The target is a DUF1292 domain-containing protein from Paenibacillaceae: MNITIRNAQLEQVPEPERGYIGKVELVVEGHAEPYEVTLFTKRGKEWDYSLHFLNEPGKEEEILALETLISEDDDMFDRIIDAVWDFYEANEEQSASE

The starting antibody Fv, numbered sequentially along each chain, is: VH: QVQLQESGPGLVKPSETLSLTCTVSGFSFNLYNYHWVRQAPGKGLEWLGVIYSDGDAKYNTPFTSRLTISVDTSKNQFSLKLSSVTAADTAVYYCARGSRSYPAHWGQGTLVTVSS VL: EIVLTQSPDFQSVTPKEKVTITCRASQSLEYNLHWYQQKPDQSPKLLIKHVSSSESGIPSRFSGSGSGTDFTLTINSLEAEDAATYYCQQGKNGLFTFGQGTKLEIK

All structures and effects on binding described here are computed predictions, not measurements.

For the VH Y102→S variant, binding is predicted to be weaker than for the starting design. This CDR-H3 tyrosine rests against target D82 and hydrogen-bonds to target D86. Serine is probably too short to span these helical residues, although the variant yields no reliable bound structure to inspect. The starting sequence remains the working design.

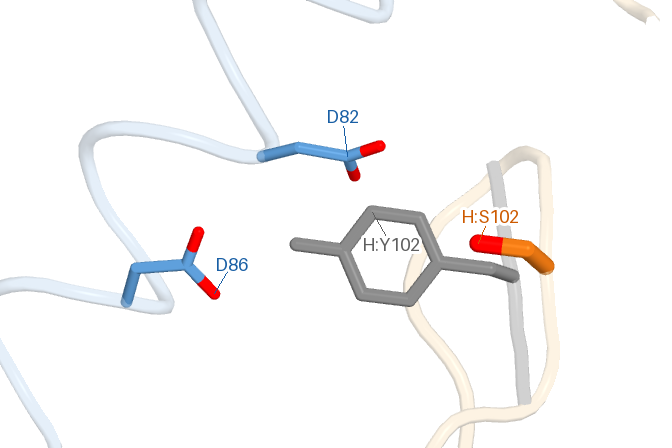
VH Y102→S beside target D82 and D86, with the old side chain in gray, the new one in orange and target residues in blue. Only one of the repeated predictions is pictured each time, with dashes for its possible hydrogen bonds; the description keeps to bonds found in a majority of the models.

VL E30→T appears to improve predicted binding. In CDR-L1, the glutamate places its negative charge beside target D73. Threonine hydrogen-bonds to that aspartate and keeps the backbone hydrogen bond to target D75. Replacing repulsion with a polar contact plausibly outweighs the loss of the salt bridge between VH R97 and target E92. The substitution enters the working design.

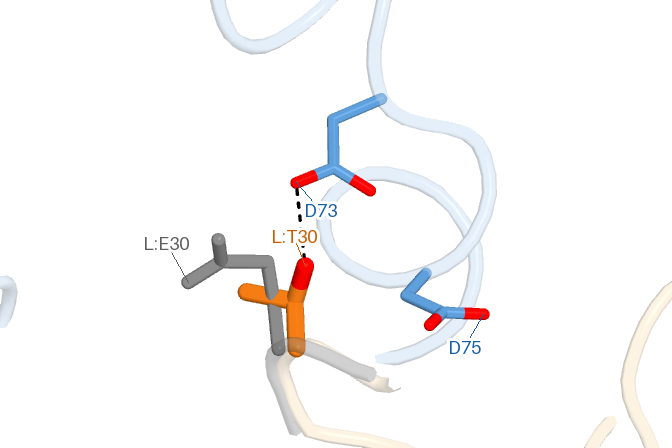
VL E30→T with target D73 and D75.

In silico, VL H50→R should lower affinity. Both CDR-L2 side chains lie against target R79 and D82, but arginine trades the histidine's hydrogen bond to target D82 for a salt bridge with target D86. VL K92 also loses its salt bridge to target D75. The new ion pair seemingly does not repay these losses, and histidine stays.

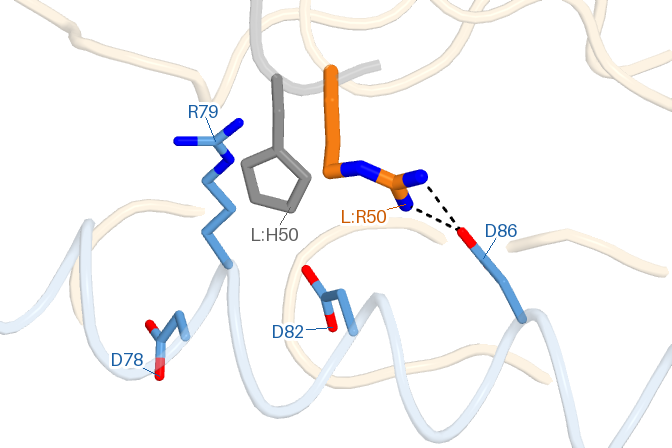
VL H50→R with target D78, R79, D82 and D86.

Modeled next is VH R100→P, which appears to impair binding. The CDR-H3 arginine forms a salt bridge with target D78, hydrogen-bonds to the target K45 backbone and leans on target I81 and W85, while its own backbone bonds to target D82. Proline retains only the contact with target I81. Its short ring and missing amide hydrogen may both contribute, and it is not adopted.

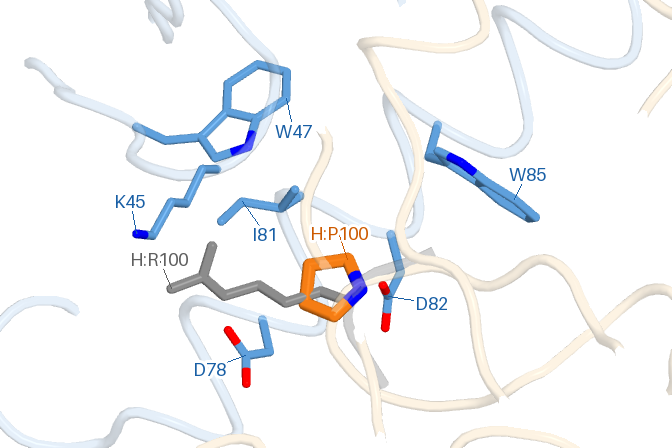
VH R100→P with target K45, D78, I81, D82 and W85.

Variant VH S53→T gives roughly unchanged predicted affinity. Either CDR-H2 residue only grazes target R43, so the added methyl group probably has little to engage. Serine is retained.

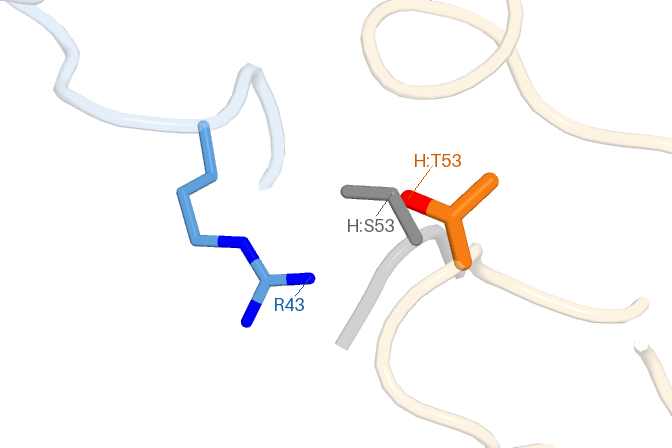
VH S53→T with target R43.

For the VL N93→K variant, the interface is predicted to bind better. This CDR-L3 position makes only marginal contact with target D74 before and after, but a positive charge may suit the acidic target stretch from D73 to D75 at a distance. Elsewhere, VH R97 regains its salt bridge to target E92, while VL Y31 loses a hydrogen bond to target R79. The lysine is carried forward.

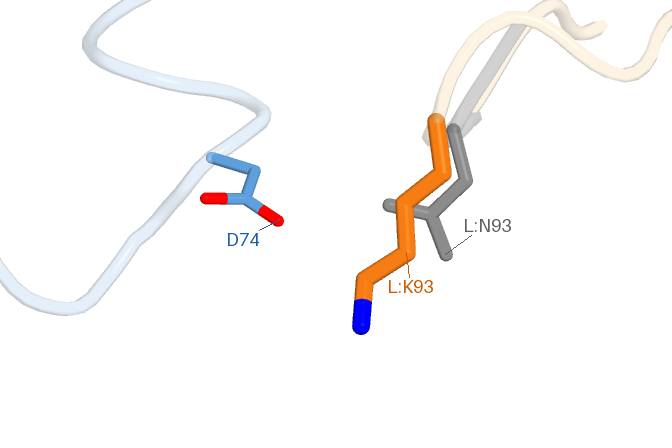
VL N93→K with target D74.

VH R100→Q appears to have essentially no effect on predicted binding. Glutamine gives up the salt bridge to target D78 and the bond to the target K45 backbone, and VL N32 gains a hydrogen bond to target D75. Unlike proline, glutamine preserves the packing along target D78, I81 and W85 and the backbone bond to target D82, suggesting that these matter more than charge. The working design keeps arginine.

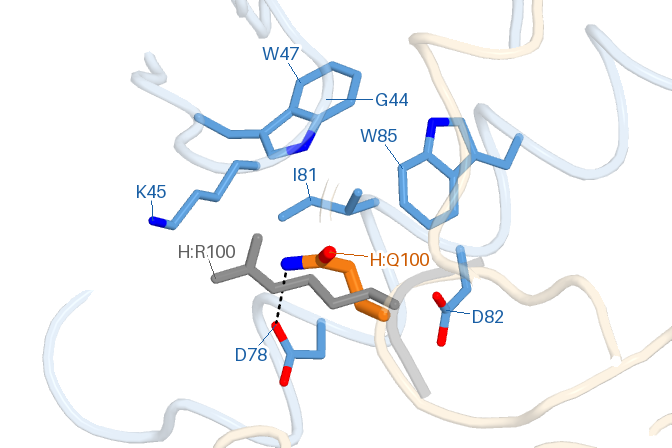
VH R100→Q with target K45, D78, I81, D82 and W85.

By computation, VL Y31→R should reduce affinity. The CDR-L1 tyrosine lies across target M76 and R79, whereas arginine loses this packing and brings a like charge near target R79. Neighboring VL T30 also loses its hydrogen bonds to target D73 and D75. Repulsion and lost contacts probably both count, and the variant is set aside.

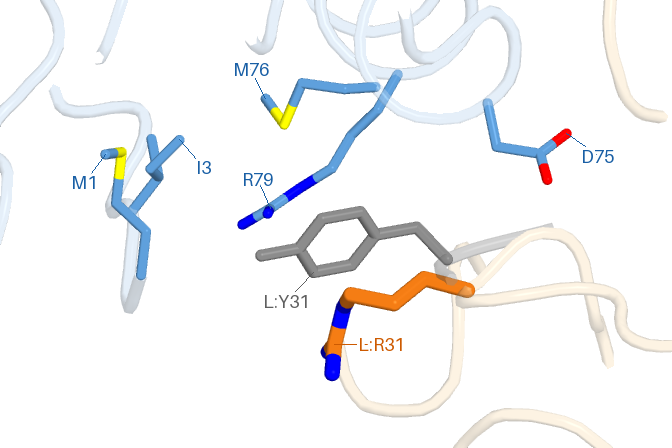
VL Y31→R with target D75, M76 and R79.

The substitution modeled here is VH Y102→V, and it appears to weaken binding. Valine scarcely reaches target D82 and cannot hydrogen-bond to target D86 as tyrosine does. Adjacent VH S101 also loses its backbone bond to target D82, suggesting a less well seated loop. Tyrosine stays.

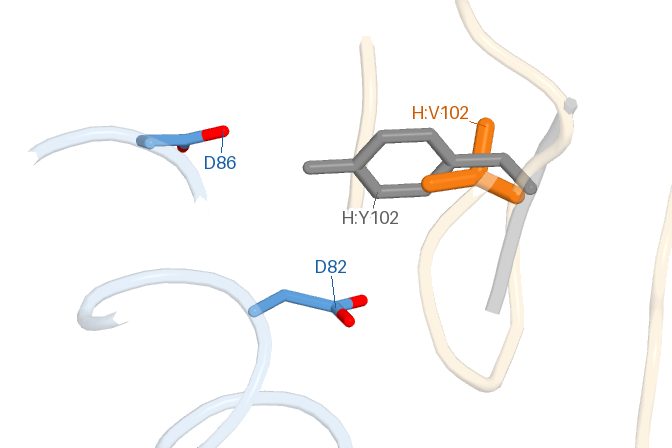
VH Y102→V with target D82 and D86.

Variant VH Y102→L gives a predicted loss of affinity. Although longer than valine, leucine also only brushes target D82 and offers no bond to target D86. Together with the serine result, this suggests that the site needs both the reach of the ring and its hydroxyl. The working design is unchanged.

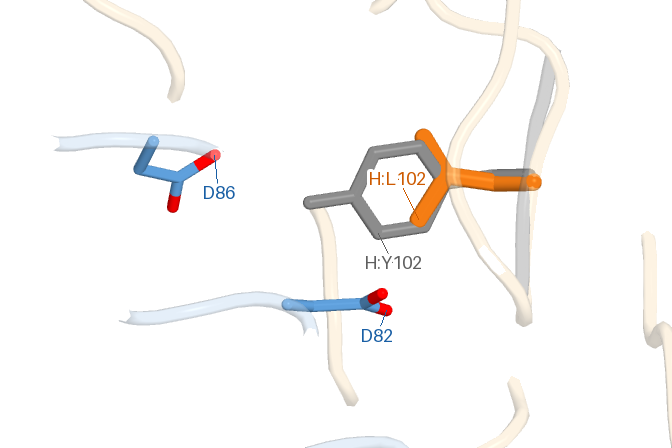
VH Y102→L with target D82 and D86.

For the VL Y31→L variant, binding is predicted to be far weaker. Leucine still meets target R79 but loses target M76. Since leucine is uncharged, the broad aromatic surface seems important in itself, though the contacts do not explain why the penalty exceeds that of arginine. Tyrosine is kept.

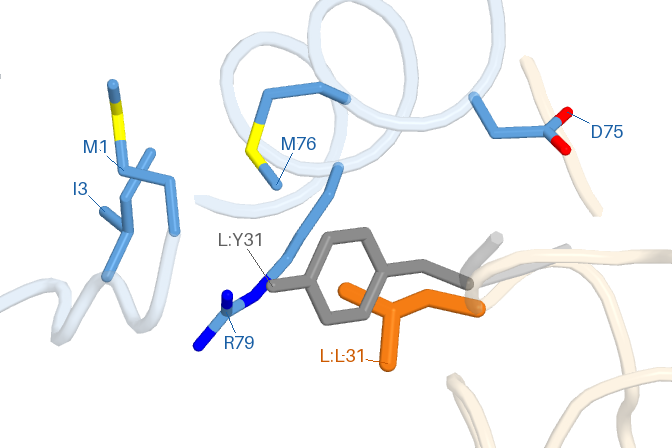
VL Y31→L with target M76 and R79.

VH N33→Y appears to improve predicted binding greatly. Direct contact from this CDR-H1 position is slight: asparagine skims target G44 and W85, and tyrosine skims target G44 and K45. However, VH Y52 now hydrogen-bonds to the target R43 backbone and rests on target G44. VH Y32 gains contact with target Y88 as VH S28 loses it. The larger ring may act by repositioning its neighbors, although its own contacts do not explain so large a gain. It joins the working design.

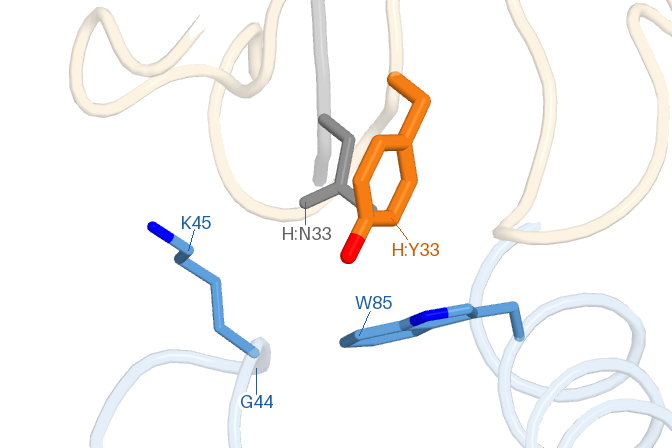
VH N33→Y with target G44, K45 and W85.

In silico, VH Y33→D should lower affinity. Aspartate makes only glancing contact with target W85. Some hydrogen bonds form elsewhere, but VH Y52 loses its bond to the target R43 backbone, and VH Y32 no longer lies against target Y88 and E89. This partial reversal supports an indirect role for the tyrosine, which is retained.

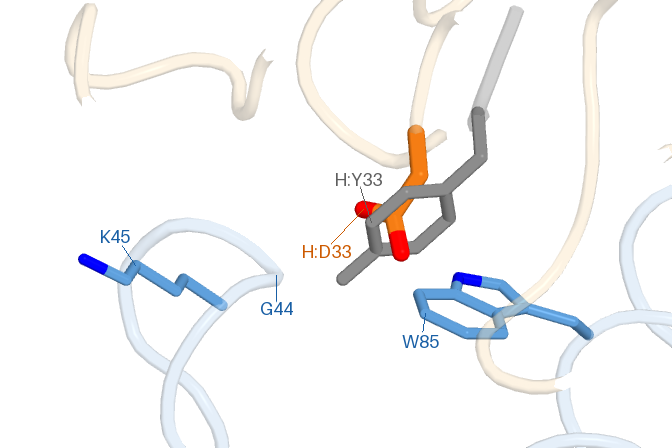
VH Y33→D with target G44, K45 and W85.

When VH D56→R is modeled, it appears to impair binding severely. The CDR-H2 aspartate forms a salt bridge with K45 in a target loop. Arginine stays against that lysine, so attraction presumably becomes repulsion. The substitution is not adopted.

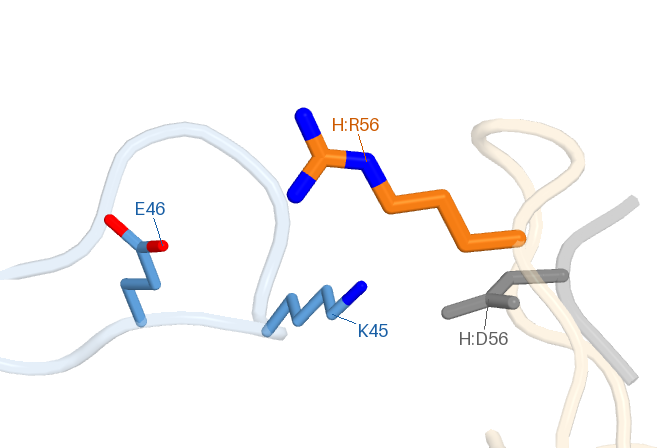
VH D56→R with target K45 and E46.

Variant VH F27→L is about level with the working design in predicted affinity. Leucine reproduces the packing of this CDR-H1 phenylalanine against target E92 and E93, and VH S28 gains hydrogen bonds to target E92. An aromatic ring seems unnecessary here, but phenylalanine stays.

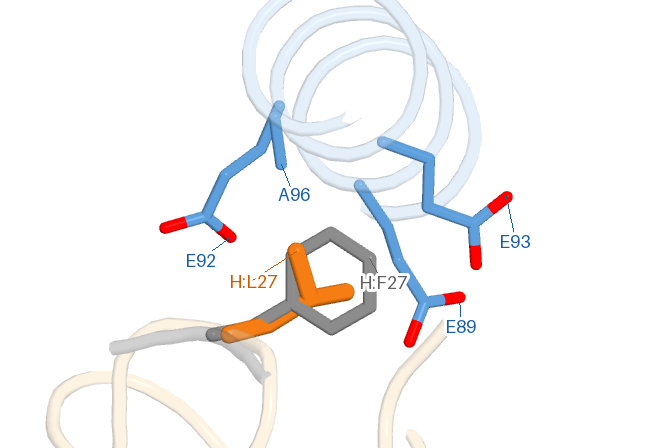
VH F27→L with target E89, E92, E93 and A96.

For the VH D56→K variant, the interface is expected to bind worse. The salt bridge to target K45 disappears, and the new lysine finds no stable contact with the target. The penalty is smaller than with arginine, perhaps because lysine does not remain against the like charge. Aspartate is kept.

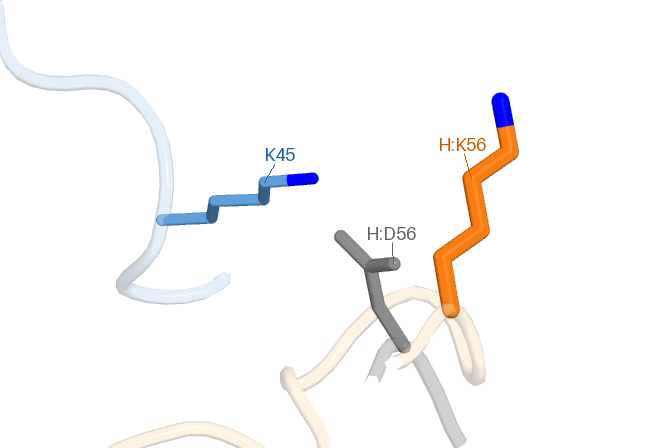
VH D56→K with target K45.

VH F27→N appears to leave predicted binding about the same. Asparagine keeps contact with target E92 but not E93, while hydrogen bonds form from VH S28 to target E92 and from VH Y52 to the target G44 backbone. These may offset the reduced packing. Phenylalanine is again retained.

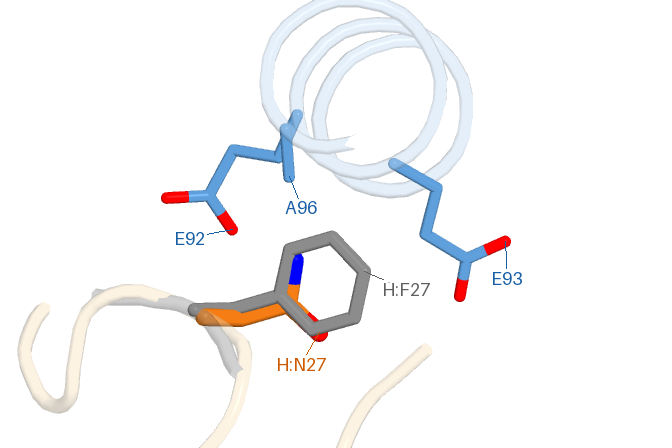
VH F27→N with target E92, E93 and A96.

The best design of the series is VH N33→Y/VL E30→T/VL N93→K, which has a confidently modeled interface and is predicted to bind far better than the starting design: VH: QVQLQESGPGLVKPSETLSLTCTVSGFSFNLYYYHWVRQAPGKGLEWLGVIYSDGDAKYNTPFTSRLTISVDTSKNQFSLKLSSVTAADTAVYYCARGSRSYPAHWGQGTLVTVSS VL: EIVLTQSPDFQSVTPKEKVTITCRASQSLTYNLHWYQQKPDQSPKLLIKHVSSSESGIPSRFSGSGSGTDFTLTINSLEAEDAATYYCQQGKKGLFTFGQGTKLEIK

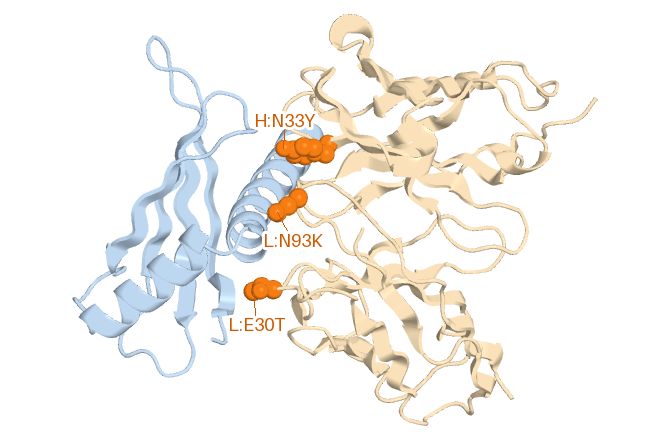
The whole final complex, with the target in pale blue, the binder in pale orange and side chains that differ from the start as orange spheres.

The predictions favor a binder that meets this target's acidic helical surface with hydrogen-bond donors and well-placed aromatic rings. Target D82 is central, engaged by VH S99, the VH R100 backbone, VH S101 and VL H50. Tyrosine is preferred at VH 102, spanning target D82 and D86, and at VL 31, covering target M76 and R79. VH 100 accepts arginine or glutamine, both long side chains with a free backbone amide. Near target D73 to D75, the predictions favor a small neutral donor at VL 30 and lysine at VL 93. The basic target loop from R43 to K45 instead calls for aspartate at VH 56 and for tyrosine at VH 33, which seems to work through its neighbors. VH 27 and VH 53 tolerate the substitutions tried.

The predictions disfavor like charges facing target D73, R79 or K45, smaller residues in place of the tyrosines at VH 33, VH 102 and VL 31, and proline at VH 100. Even on this acidic target, added positive charge is not favored where it displaces existing polar contacts, as arginine does at VL 50.